Side-chain replacements in a minibinder against Avd

The starting design was a 65-residue minibinder that laid two helices across a mostly helical surface of Avd, a bacterial diversity-generating retroelement protein.

Target sequence: MADSPIFVRCDELVLWVMQATARCPRNYRASMGRATQDAALRLQHHLVAAARRRDKRSALQSADEALQELRILTRQCRALNIVSPGQFEHAVRLVDEVGRLLGGWRKSQAQAATAALHDPPEGV

Starting binder sequence: MLSEKAREALLAIKVYKDLVKEAEEAIAEVEEGSEDEKILKELLEAMKKNLERQTKKYKKELEKQ

Folding the sequences together gives this model.
Amino acid sequence: MADSPIFVRCDELVLWVMQATARCPRNYRASMGRATQDAALRLQHHLVAAARRRDKRSALQSADEALQELRILTRQCRALNIVSPGQFEHAVRLVDEVGRLLGGWRKSQAQAATAALHDPPEGV
Amino acid sequence: MLSEKAREALLAIKVYKDLVKEAEEAIAEVEEGSEDEKILKELLEAMKKNLERQTKKYKKELEKQ
């Protein structure tokens, strides 16, 4: 059975972000809360865009950039006590898992592009 | 006047309605039966479950008023 863990983990991460930032103190909602929500939504958008495209490399690069922004913003939310240590540890695990899956997907796309340009050797 | 929990659920509902629409549009653009279609349908199912859960939470909070 094919499993699509990157989308499942990304969806879990997006939901977590929405829930955590909904509890964000009023003075951080339009700044840190919004920025964190926007980064999560851009990550999801770029992963969906990658699924829509034959050449996925640009969309996957944009997804990686959004994921790294989300990683930074999540650390800032912890530093500002917007999230608890337990919430932060959960978010870090999800970000790291999405990062590993994204790295694998990007590597497979790079290998596919190289293979498409290379003729197999005839005999040795 | 909405409780804080109702406002939280309503935010999630708004977000997930947009995400569901985006996923449905992506599914319509990929080849039927493709691996990309399968992956996107799994995502869509997960998003719909989250939307349903938040909708139930929202309705439950409204009943408290």
């Amino acid at each position: 059975m094919a499993d699509s863990p990157i989308f499942v983990r990304c969806d879990e991460l997006v939901l977590w972000v929405m829930q955590a930032t909904a509890r964000c103190p009023r003075n951080y909602r339009a700044s840190m809360g919004r920025a964190t929500q926007d980064a999560a939504l851009r990550l999801q958008h770029h992963l969906v865009a990658a699924a829509r495209r034959r050449d996925k490399r640009s969309a996957l690069q944009s997804a990686d950039e959004a994921l790294q922004e989300l990683r930074i913003l999540t650390r800032q939310c912890r530093a500002l006590n917007i999230v608890s240590p337990g919430q932060f540890e959960h978010a870090v695990r999800l970000v790291d898992e999405v990062g590993r899956l994204l790295g694998g997907w990007r590597k497979s796309q790079a290998q596919a592009a190289t293979a498409a340009l290379h003729d197999p050797p005839e005999g040795v | 006047m909405l409780s804080e929990k109702a406002r939280e659920a309503l935010l999630a509902i708004k977000v997930y309605k947009d995400l569901v629409k985006e996923a449905e549009e992506a599914i319509a653009e990929v080849e039927e039966g493709s691996e990309d279609e399968k992956i996107l349908k799994e995502l869509l199912e997960a998003m719909k479950k989250n939307l349903e859960r938040q909708t139930k939470k929202y309705k439950k909070e409204l009943e408290k008023q």

All structures and outcomes here were predicted by computation, and none was checked by experiment.

The binder's first helix ran from Avd Ala22, past Avd Met18 and Leu15, to Avd Arg52. The second returned from Avd Lys56, over Avd Ala51 and Phe7, to Avd Asp11. Residues not marked as Avd's belong to the binder. Each mutant was made from, and compared with, the incumbent, meaning the best design up to that point.

In A12I+Y16F, Ala12 had lacked a steady contact, while Tyr16 had lain against Avd Val14 and Leu15 and hydrogen-bonded to Avd Asp11 and nearby backbone. The predicted consequence was greatly strengthened binding, and this mutant became the incumbent. Ile12 reached Avd Leu15 and Gln19, and Phe16 kept the ring's packing without the hydrogen bonds. More nonpolar cover around Avd Leu15 probably helped, though neither replacement was tested alone.

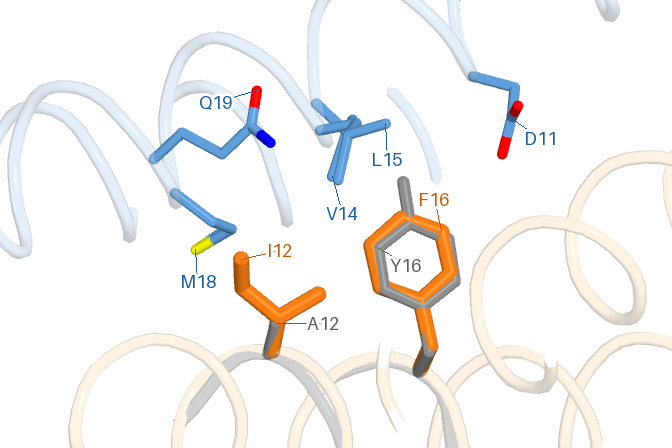
A12I+Y16F near Avd Asp11, Leu15 and Gln19, with old side chains gray, new ones orange and target residues blue. The close-ups each come from a single predicted structure, whose polar contacts are dashed; a bond that most other predictions lack is treated as absent in the text.

V15L lengthened a side chain that had rested on Avd Met18. It was expected to leave the binder far less able to bind, and was dropped. The leucine added Avd Leu41, but Phe16 lost Avd Val14, suggesting that the extra bulk disturbed neighboring packing.

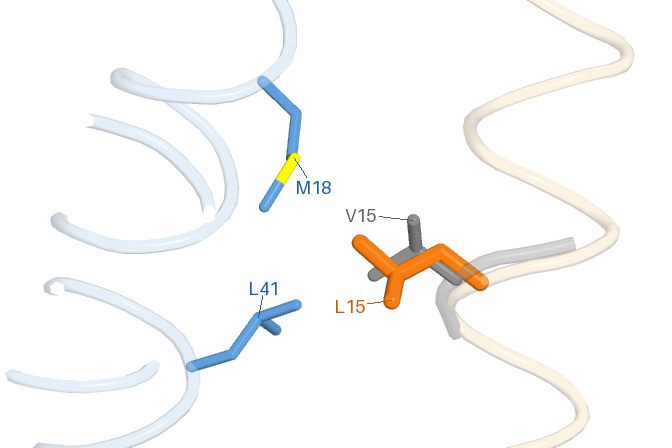
V15L beside Avd Met18 and Leu41.

In E8N+E22R, Glu8 had touched Avd Ala22 and paired with Avd Arg23, while Glu22 had hydrogen-bonded to Avd His45 and touched Avd Val48. The mutant was computed to be affinity-lowering and was set aside. Asn8 kept only Avd Ala22, and Arg22 found no steady partner. Either lost polar interaction could have mattered.

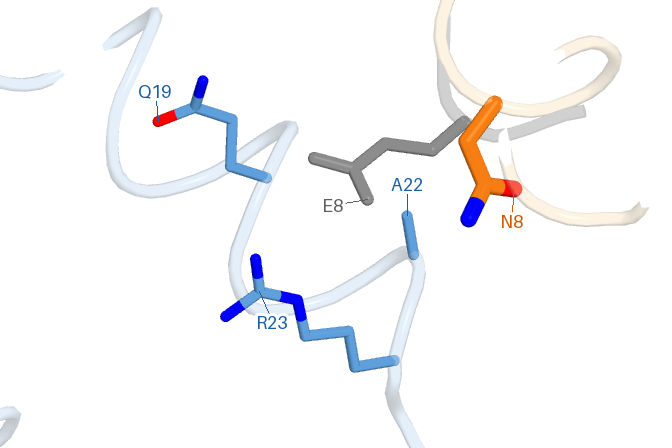
E8N beside Avd Gln19, Ala22 and Arg23.

A46S+M47S replaced an alanine lying against Avd Asp11 and a methionine that only grazed Avd Asp11 and Gln44. The modelled consequence was strengthened binding, and both replacements were kept. Each serine hydrogen-bonded to Avd Asp11, whose carboxylate plausibly preferred small hydroxyl donors to nonpolar neighbors.

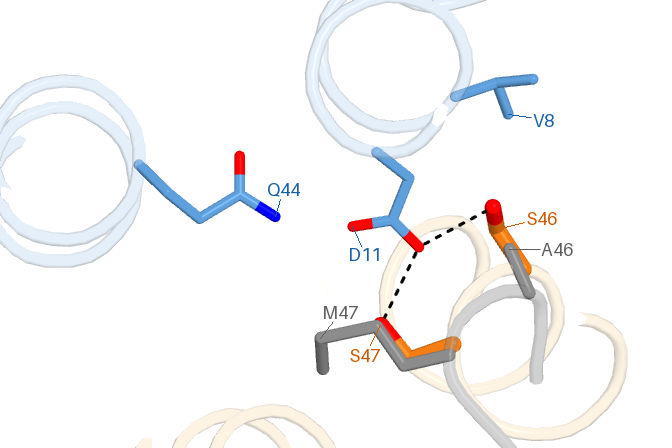
A46S+M47S near Avd Val8, Asp11 and Gln44.

In E29I+L40F, Glu29 had formed a salt bridge with Avd Arg52, and Leu40 had sat on Avd Ala51. The pair was predicted to leave the binder much less able to bind, and was discarded. The binder could not be placed reliably, so charge loss and crowding by the ring remained guesses.

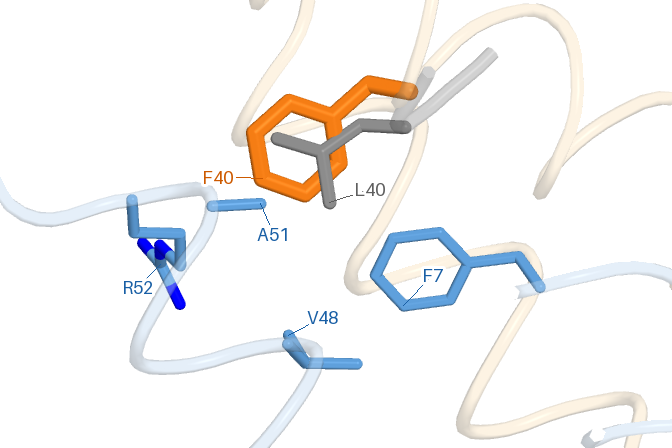
L40F among Avd Phe7, Val48, Ala51 and Arg52.

E8P+L43N replaced the glutamate lying along Avd Gln19, Ala22 and Arg23, and a leucine against Avd Phe7. Predictions marked it as strongly affinity-lowering, and the incumbent stayed. Pro8 retained only Avd Ala22, while Asn43 kept Avd Phe7 and hydrogen-bonded to Avd Gln44. Likely costs included the lost salt bridge, proline in a helix and a polar group in nonpolar surroundings.

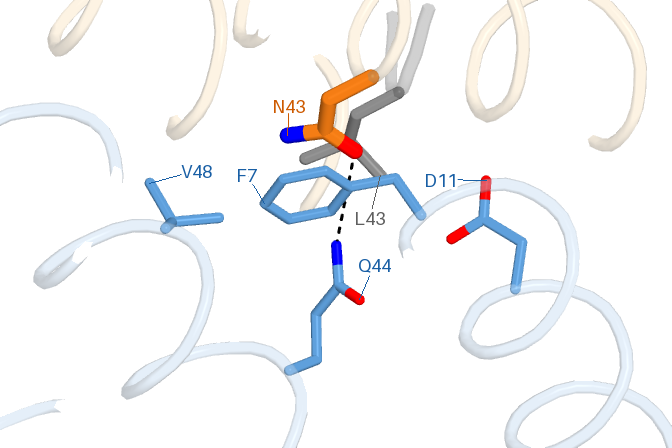
L43N near Avd Phe7 and Gln44.

In I39L+L40M, Ile39 had contacted Avd Phe7, Ala51 and Trp105, and Leu40 had shared Avd Ala51. The computed consequence was roughly preserved binding, and neither replacement was adopted. Leu39 lost Avd Ala51 while Met40 spread over Avd Phe7, Val48 and Ala51, perhaps an even trade in packing.

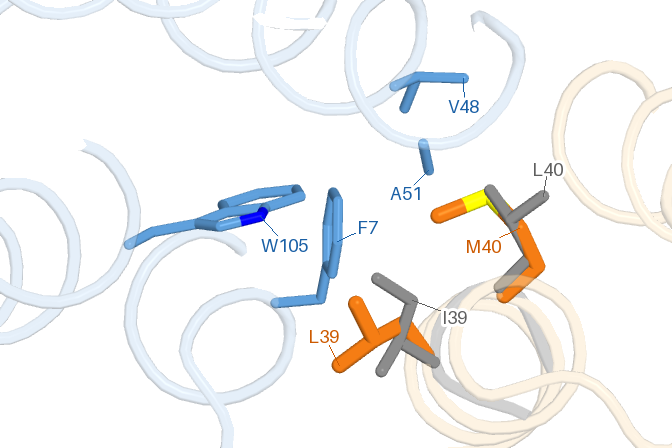
I39L+L40M among Avd Phe7, Val48, Ala51 and Trp105.

E22Q+L43K altered the glutamate at Avd His45 and Val48 and the leucine at Avd Phe7. The binder was expected to remain about as able to bind, and the incumbent stood. Both new residues hydrogen-bonded to Avd Gln44, and Lys43 kept Avd Phe7 while pairing with Avd Asp11. That salt bridge may have offset the cost of putting a charge there.

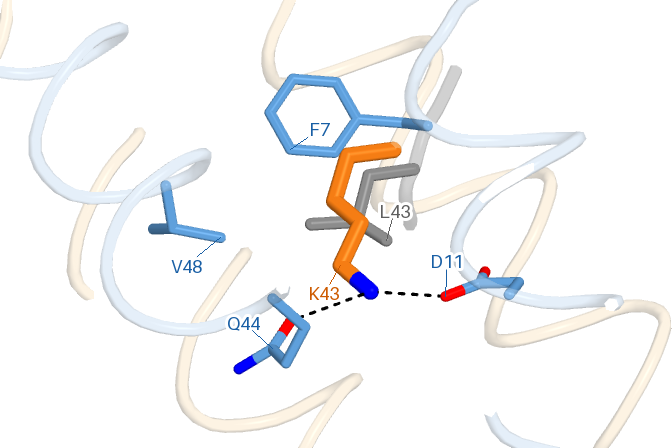
L43K near Avd Phe7, Asp11 and Gln44.

L40D+L43R put charges in place of the leucines on Avd Ala51 and Phe7. It was modelled as sharply affinity-lowering and rejected. Asp40 hardly reached Avd Ala51, Arg43 kept Avd Phe7 but approached Avd Arg52, and the first helix shed contacts. Lost nonpolar packing and charge repulsion were plausible causes.

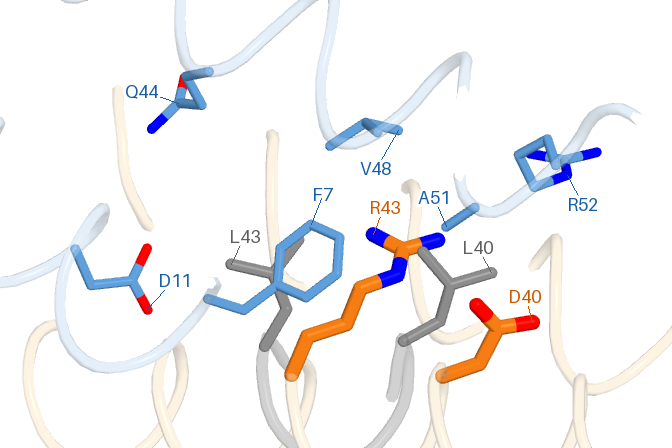
L40D+L43R near Avd Phe7, Ala51 and Arg52.

N50H replaced an asparagine that, in the incumbent, only brushed Avd Asp11 and Leu15. The predicted consequence was strengthened binding, and it was carried forward. His50 settled against Avd Asp11, its larger polar ring probably filling space the asparagine had left open.

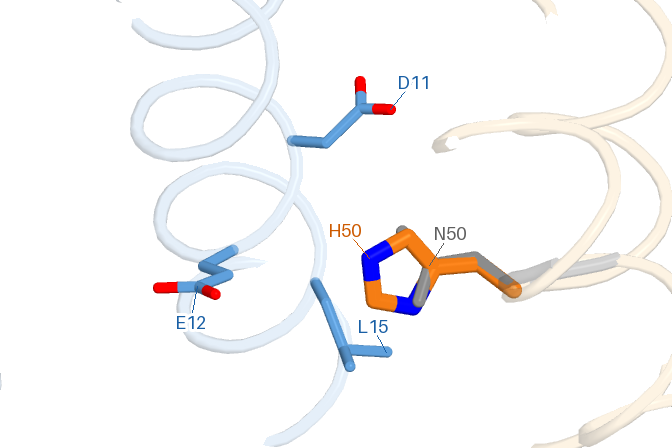
N50H beside Avd Asp11, Glu12 and Leu15.

In F16V+E25T, Phe16 had covered Avd Asp11 and Leu15, whereas Glu25 had scarcely met Avd Arg52. The mutant was computed to be far less able to bind, and was dropped. No dependable bound arrangement emerged. Loss of the ring was the likelier cause, but was not isolated.

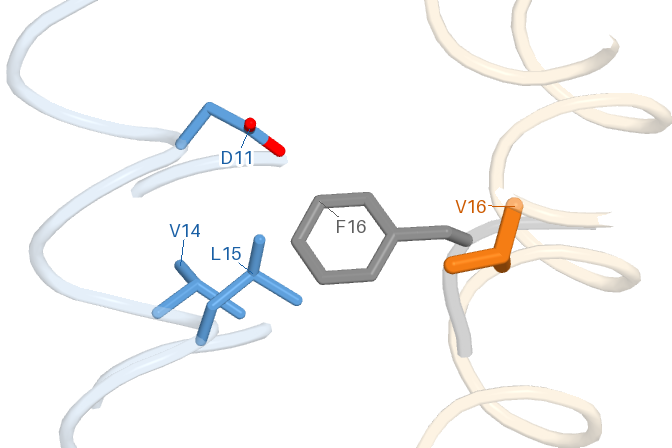
F16V beside Avd Asp11, Val14 and Leu15.

E25H+L40M changed the glutamate skirting Avd Arg52 and the leucine on Avd Ala51. It was predicted to be strongly affinity-lowering and was not kept. Met40 again spanned Avd Phe7, Val48 and Ala51, but Ile39 lost Avd Ala51 and Trp105. Since methionine had been tolerated beside Leu39, either His25 or a poor fit with Ile39 may have been responsible.

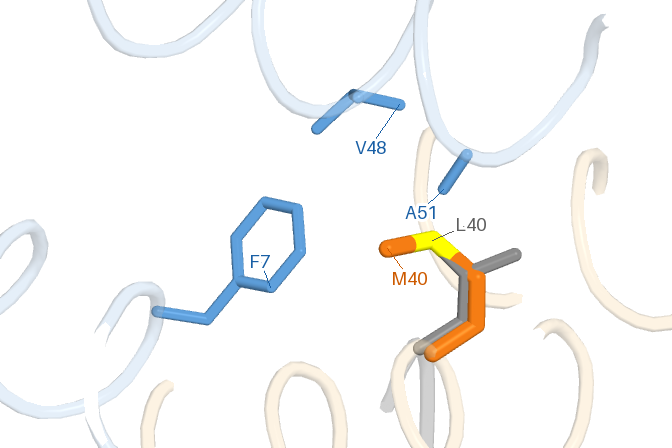
L40M among Avd Phe7, Val48 and Ala51.

E8L+F16N replaced the salt-bridge partner of Avd Arg23 and the ring over Avd Asp11 and Leu15. The expected consequence was greatly weakened binding, so the incumbent remained. The complex was too uncertain to interpret, although both replacements removed chemistry that had seemed to suit their sites.

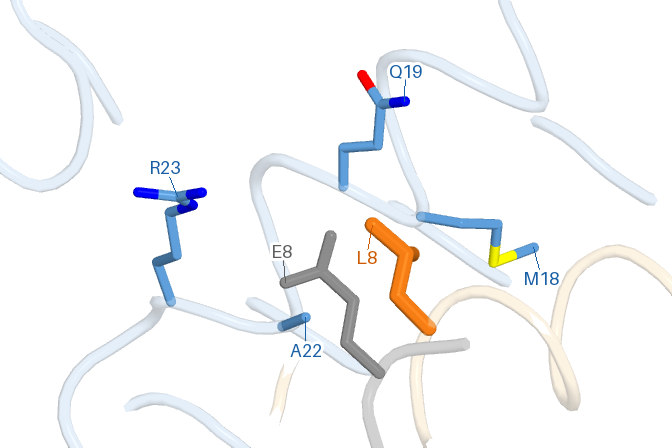
E8L near Avd Gln19, Ala22 and Arg23.

E22Q alone neutralized the glutamate that had hydrogen-bonded to Avd His45 and touched Avd Val48. It was predicted to leave the binder about equally able to bind, and was not adopted. Gln22 merely skimmed Avd Gln44, His45 and Val48, suggesting that the original hydrogen bond contributed little.

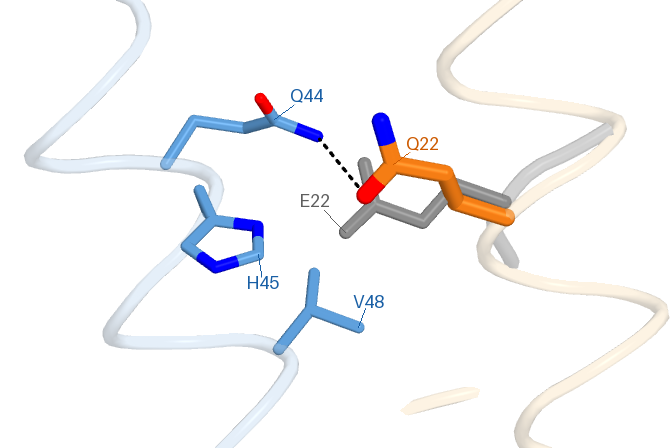
E22Q beside Avd Gln44, His45 and Val48.

L43Y+S47H enlarged the leucine on Avd Phe7 and a serine bonded to Avd Asp11. It was computed to be affinity-lowering and set aside. Tyr43 added Avd Gln44 and Val48, and His47 kept the hydrogen bonding, but Phe16 and Ile39 lost contacts. The larger rings may have wedged the surfaces apart.

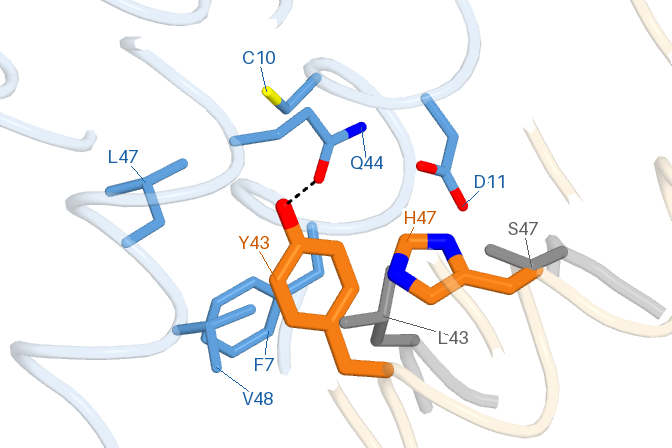
L43Y+S47H near Avd Phe7, Asp11, Gln44 and Val48.

F16W enlarged the ring lying on Avd Asp11 and Leu15. The modelled consequence was weakened binding, and phenylalanine stayed. Trp16 kept both partners and contacts appeared elsewhere, but Ile39 lost Avd Ala51 and Trp105, and Ser46 lost Avd Val8. Accommodating the indole probably shifted the second helix.

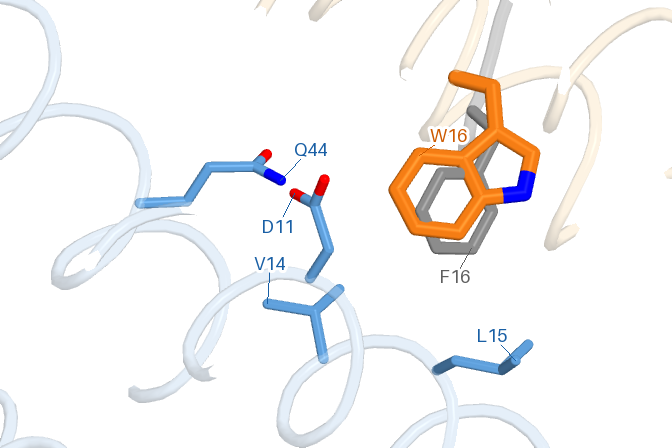
F16W near Avd Asp11, Val14 and Leu15.

D36P replaced an aspartate that had touched Avd Ala51 and paired with Avd Lys56. It was expected to leave the binder far less able to bind, and was discarded. Pro36 only grazed Avd Ala51, and Ile39 lost Avd Ala51 and Trp105. The missing salt bridge or proline's backbone constraints may have unseated this end.

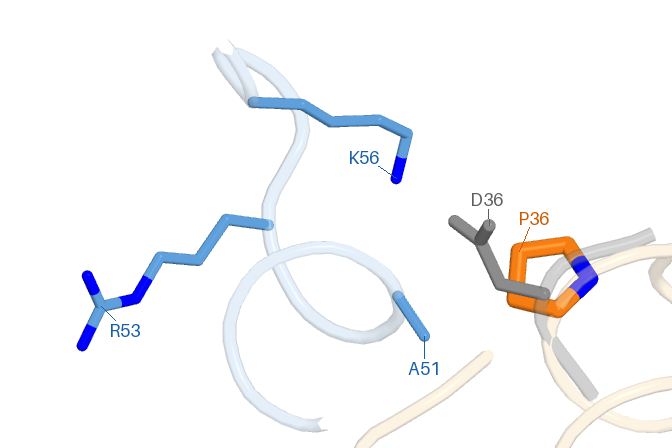
D36P beside Avd Ala51, Arg53 and Lys56.

L43I exchanged the leucine on Avd Phe7 for its isomer. It was predicted to be strongly affinity-lowering, and leucine was retained. Ile43 still met Avd Phe7, while Phe16, Glu22 and Ile39 lost contacts and other residues gained some. Branching nearer the backbone may have altered the fit, but the contacts did not explain so large an effect.

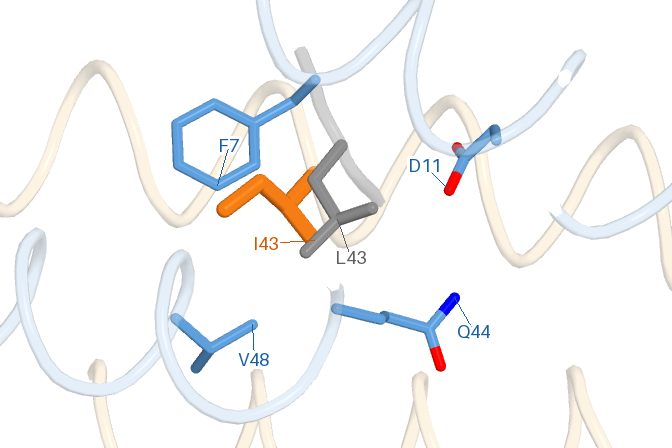
L43I near Avd Phe7, Gln44 and Val48.

The best design overall carried A12I+Y16F+A46S+M47S+N50H. It was predicted to bind far better than the start, with a confidently modelled interface.

Final binder sequence: MLSEKAREALLIIKVFKDLVKEAEEAIAEVEEGSEDEKILKELLESSKKHLERQTKKYKKELEKQ

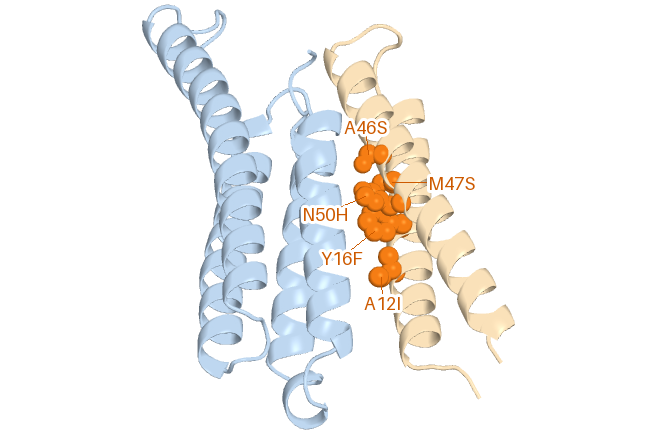
The final complex, with Avd pale blue, the binder pale orange and side chains that differ from the start as orange spheres.

The predictions favored closely fitted nonpolar side chains in two patches: Ile12, Val15 and Phe16 over Avd Leu15 and Met18, and Ile39, Leu40 and Leu43 over Avd Phe7, Ala51 and Trp105. Around Avd Asp11 they favored the small hydroxyls of Ser46 and Ser47 and the polar ring of His50. They also supported keeping acids at binder positions 8, 29 and 36, opposite Avd Arg23, Arg52 and Lys56, although only position 36 was changed alone. Position 22 did not need its charge.

The predictions disfavored extra bulk at binder positions 15 and 16, isoleucine at 43 and proline at 36, as well as combinations that removed the ring at 16 or put a ring or an acid at 40. New contacts seemed to offer little when the surrounding packing gave way to make room for them.